Target, the sulfurtransferase complex subunit TusD from Buchnera aphidicola: MKYMLVITGPIYGNQNAITGLLFARNLFSSGNNISSIFFYCNGVTNANINYSPDYNEFNLLQAWIDLHKKFRVKLKICTSAALRRGVISNKKKNMNQISIHFQFIGLIEIVQEMKNCDRIIQF

Starting nanobody binder, numbered sequentially along its chain: QVQLVETGGGLVQPGGSLRLSCAASGFTFSNFLSGWARQVPGKGLEWVSYIDDEGETDYQDSVKGRFTISRDNAKSTVYLQMNSLKPEDTAVYYCATIHLGKSNKLVTLSWGQGTQVTVSS

All structures and changes in binding described here were computed, and none was checked by experiment.

## Candidate 1: F32V

F32V was worth a look, because it didn't move predicted binding. In CDR1, F32 had rested against target Y40, whereas the smaller valine found no steady partner. Binder L109 also lost contact with target K115, so neither contact appeared essential. The starting design was kept.

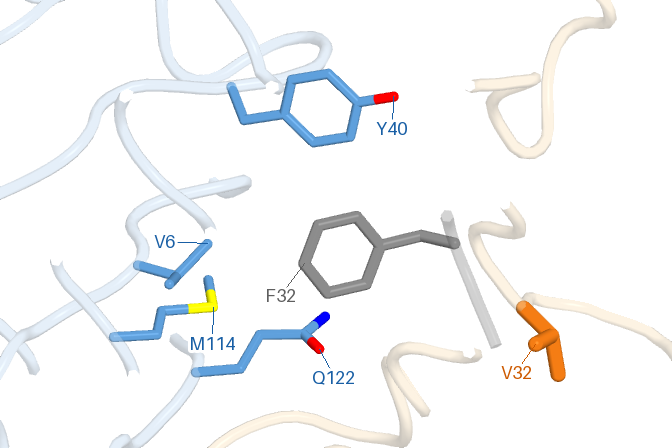
F32V, with the old side chain in gray, the new one in orange, and target V6, Y40, M114 and Q122 in blue. In every panel, a dashed line is a polar contact in that particular model; the discussion ignores those that don't recur across predictions.

## Candidate 2: L109I

The L109I variant was expected to bind about as tightly as the starting design. The CDR3 leucine had lain against target V111 and K115, and isoleucine held neither. Contacts gained elsewhere, including a hydrogen bond from binder D58 to the backbone of target L107, may have compensated. The edit was dropped.

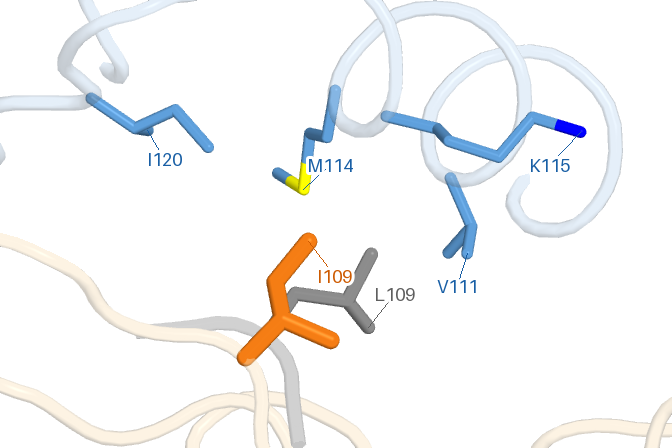
L109I beside target V111, M114, K115 and I120.

## Candidate 3: L106E

Introduced into CDR3, L106E was an improvement for predicted binding. Leucine had only grazed target I120, but glutamate formed a salt bridge with target R119 and packed against I121. Pairing an acid with the nearby arginine probably put an underused position to work. This became the best design so far.

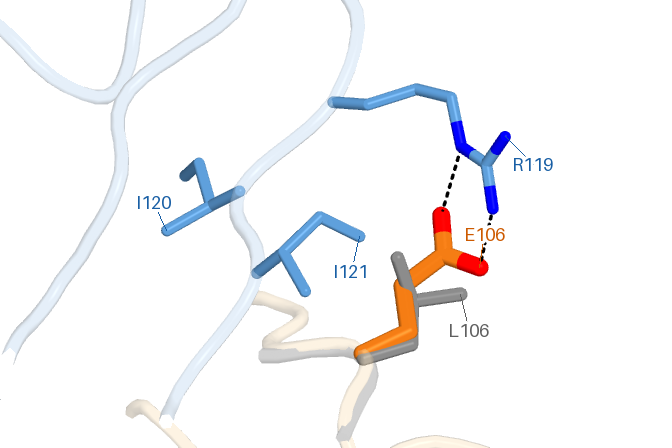
L106E beside target R119, I120 and I121.

## Candidate 4: L100F

L100F was of interest because it left modelled binding about the same. The ring settled against target Q122, which the CDR3 leucine had only brushed, while binder E106 lost its packing on target I121. One contact may simply have been traded for another, and leucine stayed.

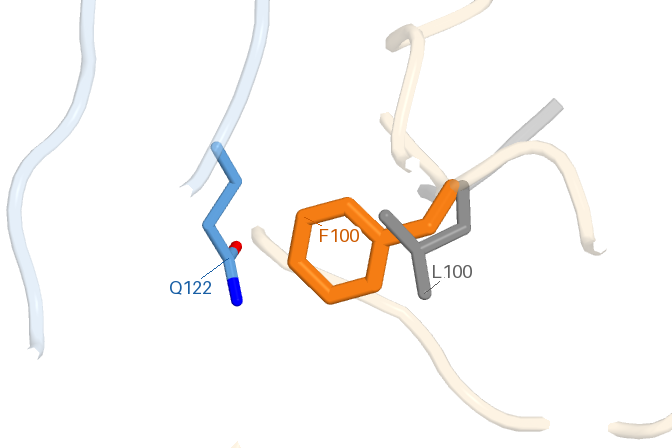
L100F beside target Q122.

## Candidate 5: L33I

With L33I, the binder was expected to hold the target about as tightly as the best design so far. Isoleucine kept this CDR1 position's contact with target L107 and added one with Y40, to no evident benefit. The candidate was set aside.

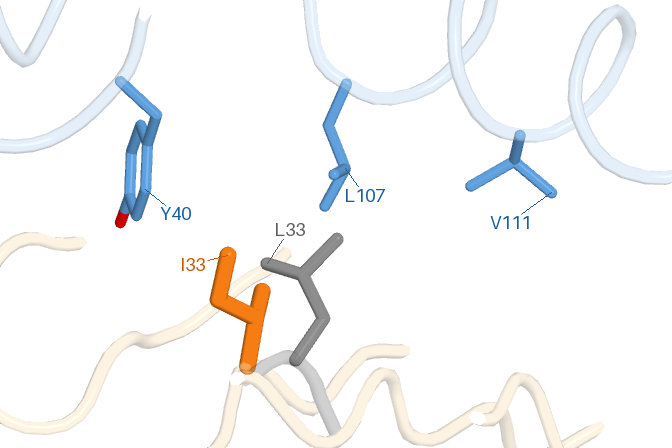
L33I beside target Y40, L107 and V111.

## Candidate 6: E56T

In CDR2, E56T was a gain for computed binding. Glutamate had formed a salt bridge with target R84; threonine hydrogen-bonded to that arginine instead and packed against target S80. With binder E54 already supplying an acid near R84, a short polar side chain may have fitted better than a second charge. The edit was carried forward.

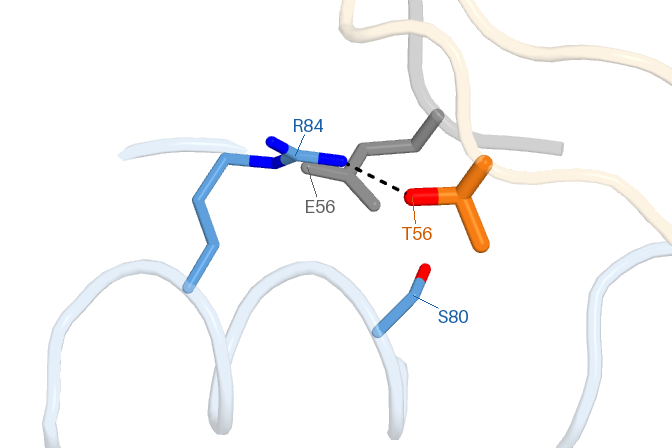
E56T beside target S80 and R84.

## Candidate 7: Y50F

Y50F deserved a look, because it greatly improved predicted binding. Both rings sat against target L107 and V111, so the contacts alone did not explain the gain. Plausibly, removing the hydroxyl from this CDR2 residue spared the cost of burying a polar group on a hydrophobic patch. F50 joined the best design so far.

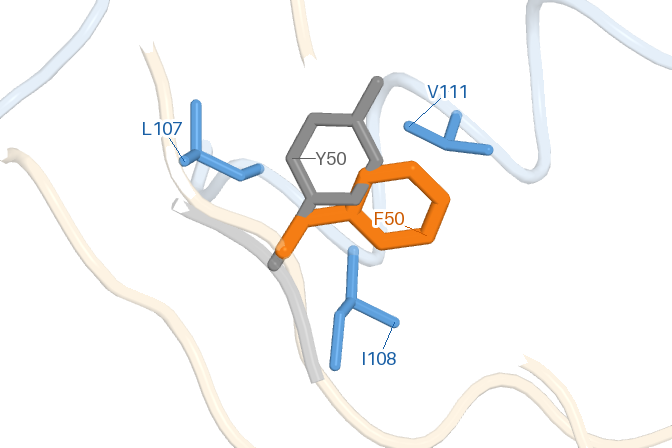
Y50F beside target L107, I108 and V111.

## Candidate 8: L100Y

One would have expected the L100Y variant to bind about as tightly as the best design so far. Leucine and tyrosine both leaned on target Q122 in these models. As with phenylalanine, an aromatic ring offered no advantage, and L100 was retained.

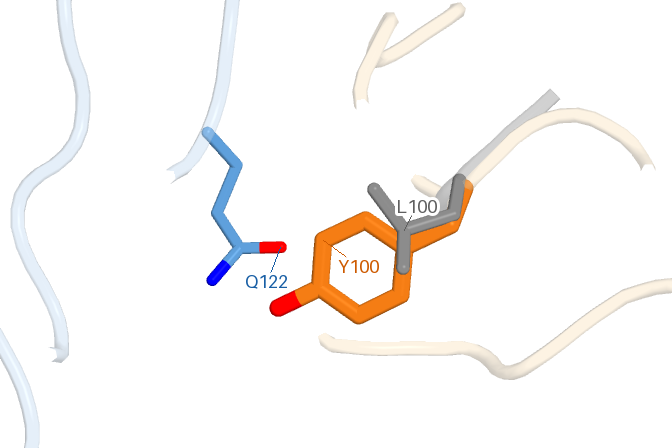
L100Y beside target Q122.

## Candidate 9: D52W/T56F

Introduced together into CDR2, D52W/T56F was a large setback for predicted binding. W52 spread over target F38, Y40, C78 and L107, and F56 over target S80, A81 and R84. However, the hydrogen bonds from D52 to target Y40 and from T56 to target S80 and R84 disappeared, as did the salt bridge from binder E54 to R84. Bulk seemed a poor substitute for these polar contacts, though neither edit could be blamed alone. Both were discarded.

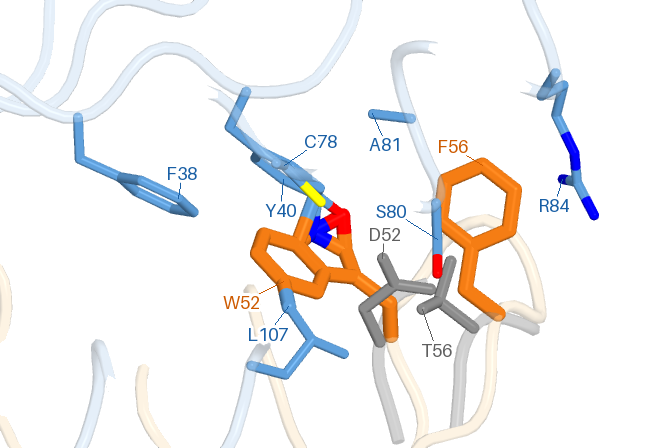
D52W/T56F beside target F38, Y40, C78, S80, A81, R84 and L107.

## Candidate 10: T56V

T56V was worth examining, because it impaired modelled binding. Valine resembles threonine in shape but has a methyl in place of the hydroxyl. It touched target S80 and R84 without threonine's hydrogen bonds to them, suggesting that the hydroxyl mattered as well as the small size. T56 stayed.

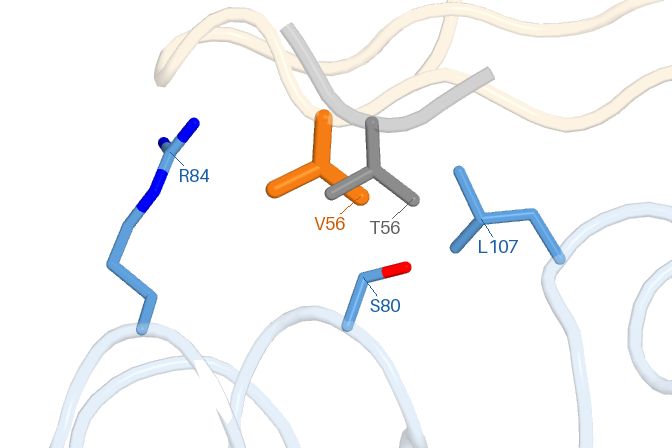
T56V beside target S80, R84 and L107.

## Candidate 11: L33I/V107I

The L33I/V107I variant was expected to bind more tightly than the best design so far. Binder I33 touched target L107, as leucine had. In CDR3, binder I107 preserved valine's packing and backbone hydrogen bond with target I120, and the longer side chain also reached target V6 and Q122. That made V107I the likelier contributor, especially as L33I alone had been neutral in an earlier background, but V107I was never tried by itself. Both edits were carried forward.

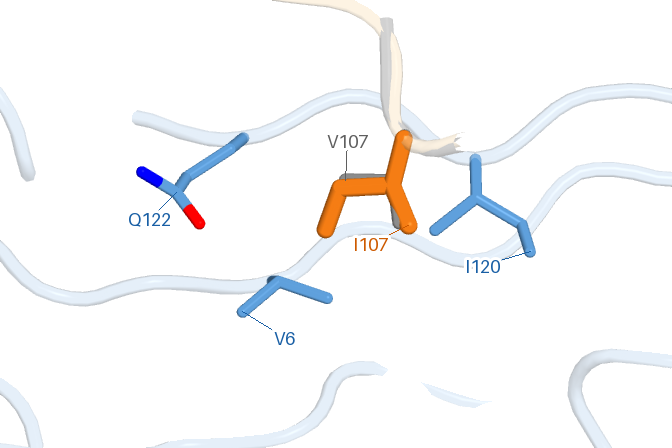
V107I beside target V6, I120 and Q122.

## Candidate 12: Y59Q/E106S

In this binder, Y59Q/E106S was a setback for computed binding. CDR2 position 59 hardly reached target I108 with either residue. Serine at binder position 106 gave up the salt bridge to target R119 and most of the contact with I121, while binder I107 slipped away from target V6 and Q122. These CDR3 losses offered the likelier explanation, although the edits were not separated. Neither was kept.

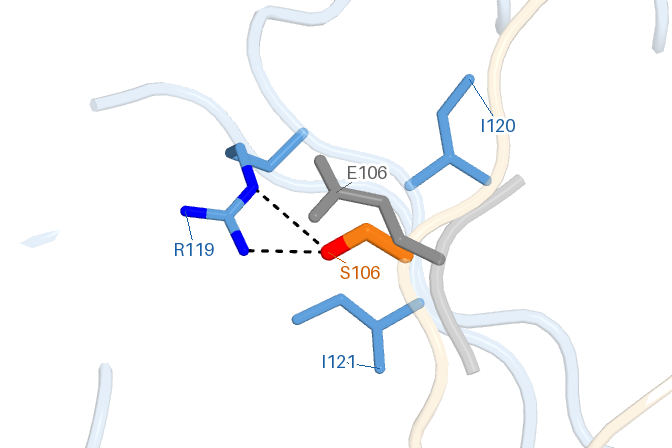
E106S beside target R119, I120 and I121.

## Candidate 13: D53S

D53S merited a note because it made little difference to predicted binding. Aspartate and serine each only skimmed target Y40, suggesting that this CDR2 side chain contributed little. D53 remained.

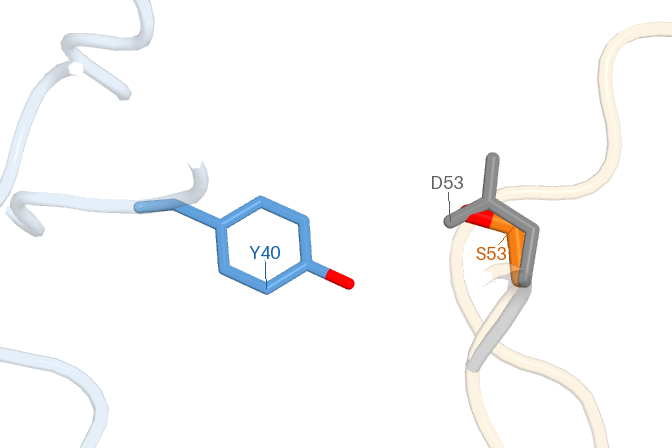
D53S beside target Y40.

## Candidate 14: D58S

One would have expected the D58S variant to roughly match the best design so far in affinity. The CDR2 aspartate had hydrogen-bonded to the backbone of target L107 and I108, at the start of a helix. Serine lost those bonds but still nestled against both residues, so the bonds seemed dispensable with a side chain this small. The edit was not adopted.

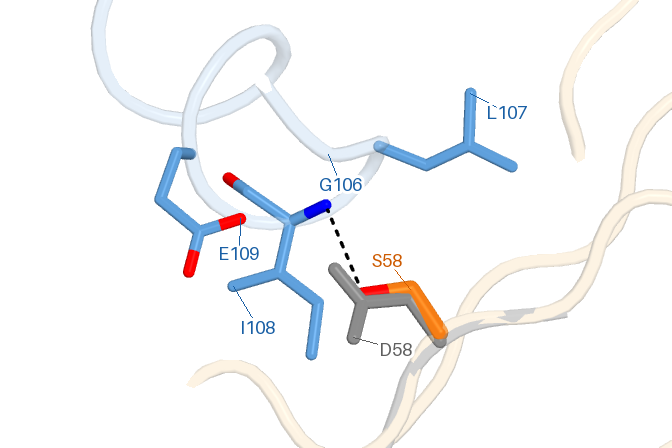
D58S beside target G106, L107, I108 and E109.

## Candidate 15: D58L

At the same position, D58L was a severe setback for predicted binding. The complex could not be modelled with confidence, leaving no new contacts to interpret. A larger, nonpolar side chain may have been hard to accommodate against the target backbone that aspartate had bonded. The edit was rejected.

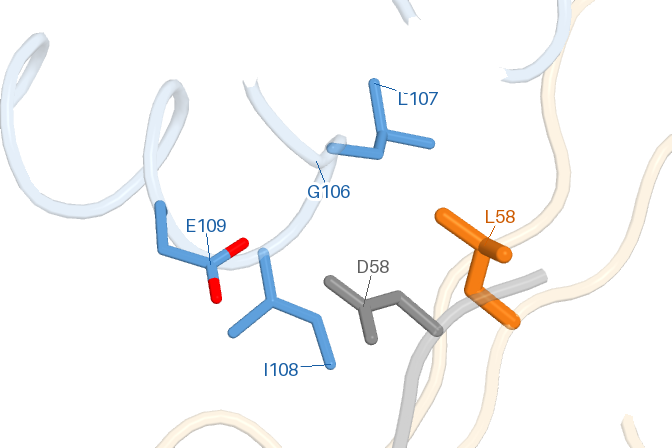
D58L beside target G106, L107, I108 and E109.

## Candidate 16: D58N

D58N was worth a look, because it sharply impaired computed binding. Asparagine still packed against target L107 and I108 but kept only the backbone hydrogen bond to I108. Lost bonds or charge could not explain this alone, since serine had been tolerated. Perhaps the amide's NH2 sat poorly opposite backbone NH groups, which aspartate could satisfy and serine could avoid. D58 was retained.

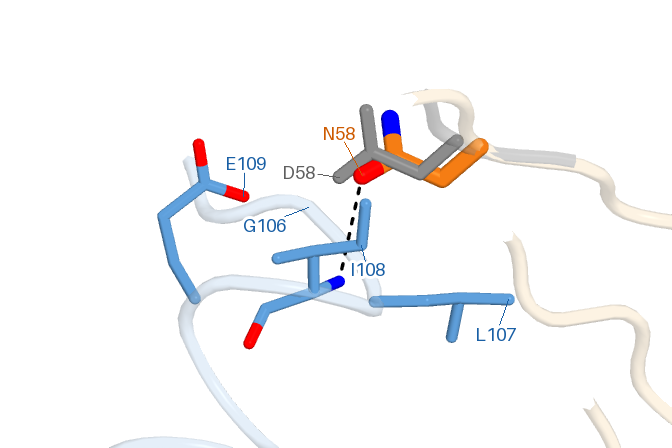
D58N beside target G106, L107, I108 and E109.

## Candidate 17: T56R/I107V

The T56R/I107V variant was expected to bind far more weakly than the best design so far. R56 replaced threonine's hydrogen bond to target R84 with a nearby like charge and lost contact with target L107. Binder V107 still held target I120 and Q122 but no longer reached V6. New CDR3 hydrogen bonds to target N16 and Q122 did not make up the difference. Repulsion and reduced packing may both have contributed, and neither edit was kept.

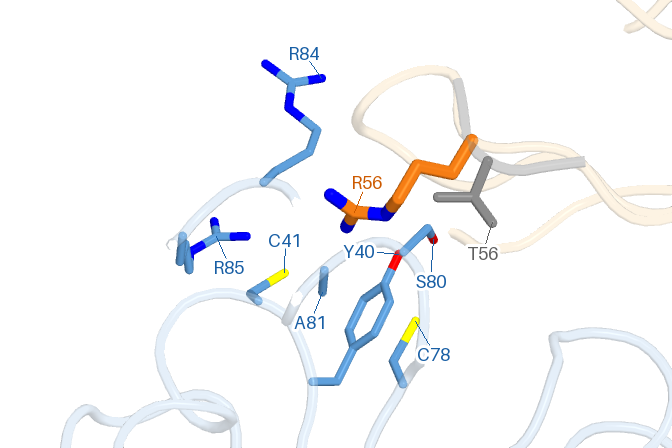
T56R beside target Y40, C41, C78, S80, A81, R84 and R85.

## The resulting design

The best design overall was candidate 11, carrying L33I/Y50F/E56T/L106E/V107I. It was predicted to bind far better than the starting nanobody, with a confidently modelled interface.

Its sequence: QVQLVETGGGLVQPGGSLRLSCAASGFTFSNFISGWARQVPGKGLEWVSFIDDEGTTDYQDSVKGRFTISRDNAKSTVYLQMNSLKPEDTAVYYCATIHLGKSNKEITLSWGQGTQVTVSS

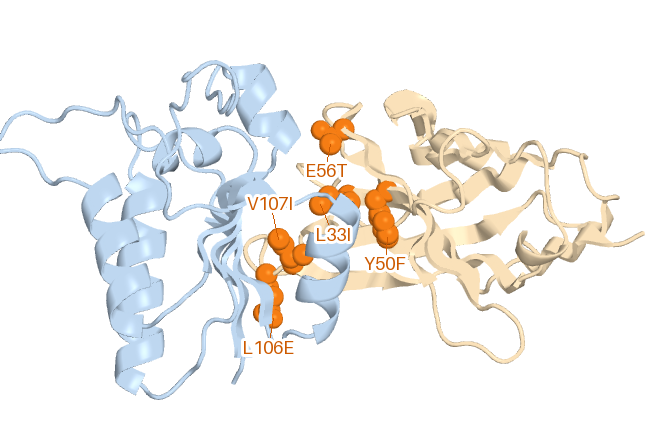
The whole final complex, with the target in pale blue, the binder in pale orange, and side chains that differ from the start as orange spheres.

## What TusD wanted from a binder

The predictions favored hydrophobic cover for the target helix bearing L107, I108, V111 and M114. Binder I33, W47, F50 and I98 supplied it, with phenylalanine much preferred to tyrosine at 50. Along the target strand from R119 to Q122, the favored design paired its backbone through binder K105 and I107, offered target R119 an acid at binder position 106, and reached target V6 with isoleucine at 107.

Elsewhere in CDR2, the predictions favored polar side chains: D52 facing target Y40, E54 facing target R84 and R85, and a small, hydroxyl-bearing threonine at 56. Binder position 58 accepted aspartate or serine, while leucine and asparagine were choices to avoid. Valine at 56 was also disfavored, as were the paired edits that put aromatics at 52 and 56, placed arginine beside target R84, or removed the acid at binder position 106. The substitutions tried at binder positions 32, 53, 100 and 109 made little predicted difference.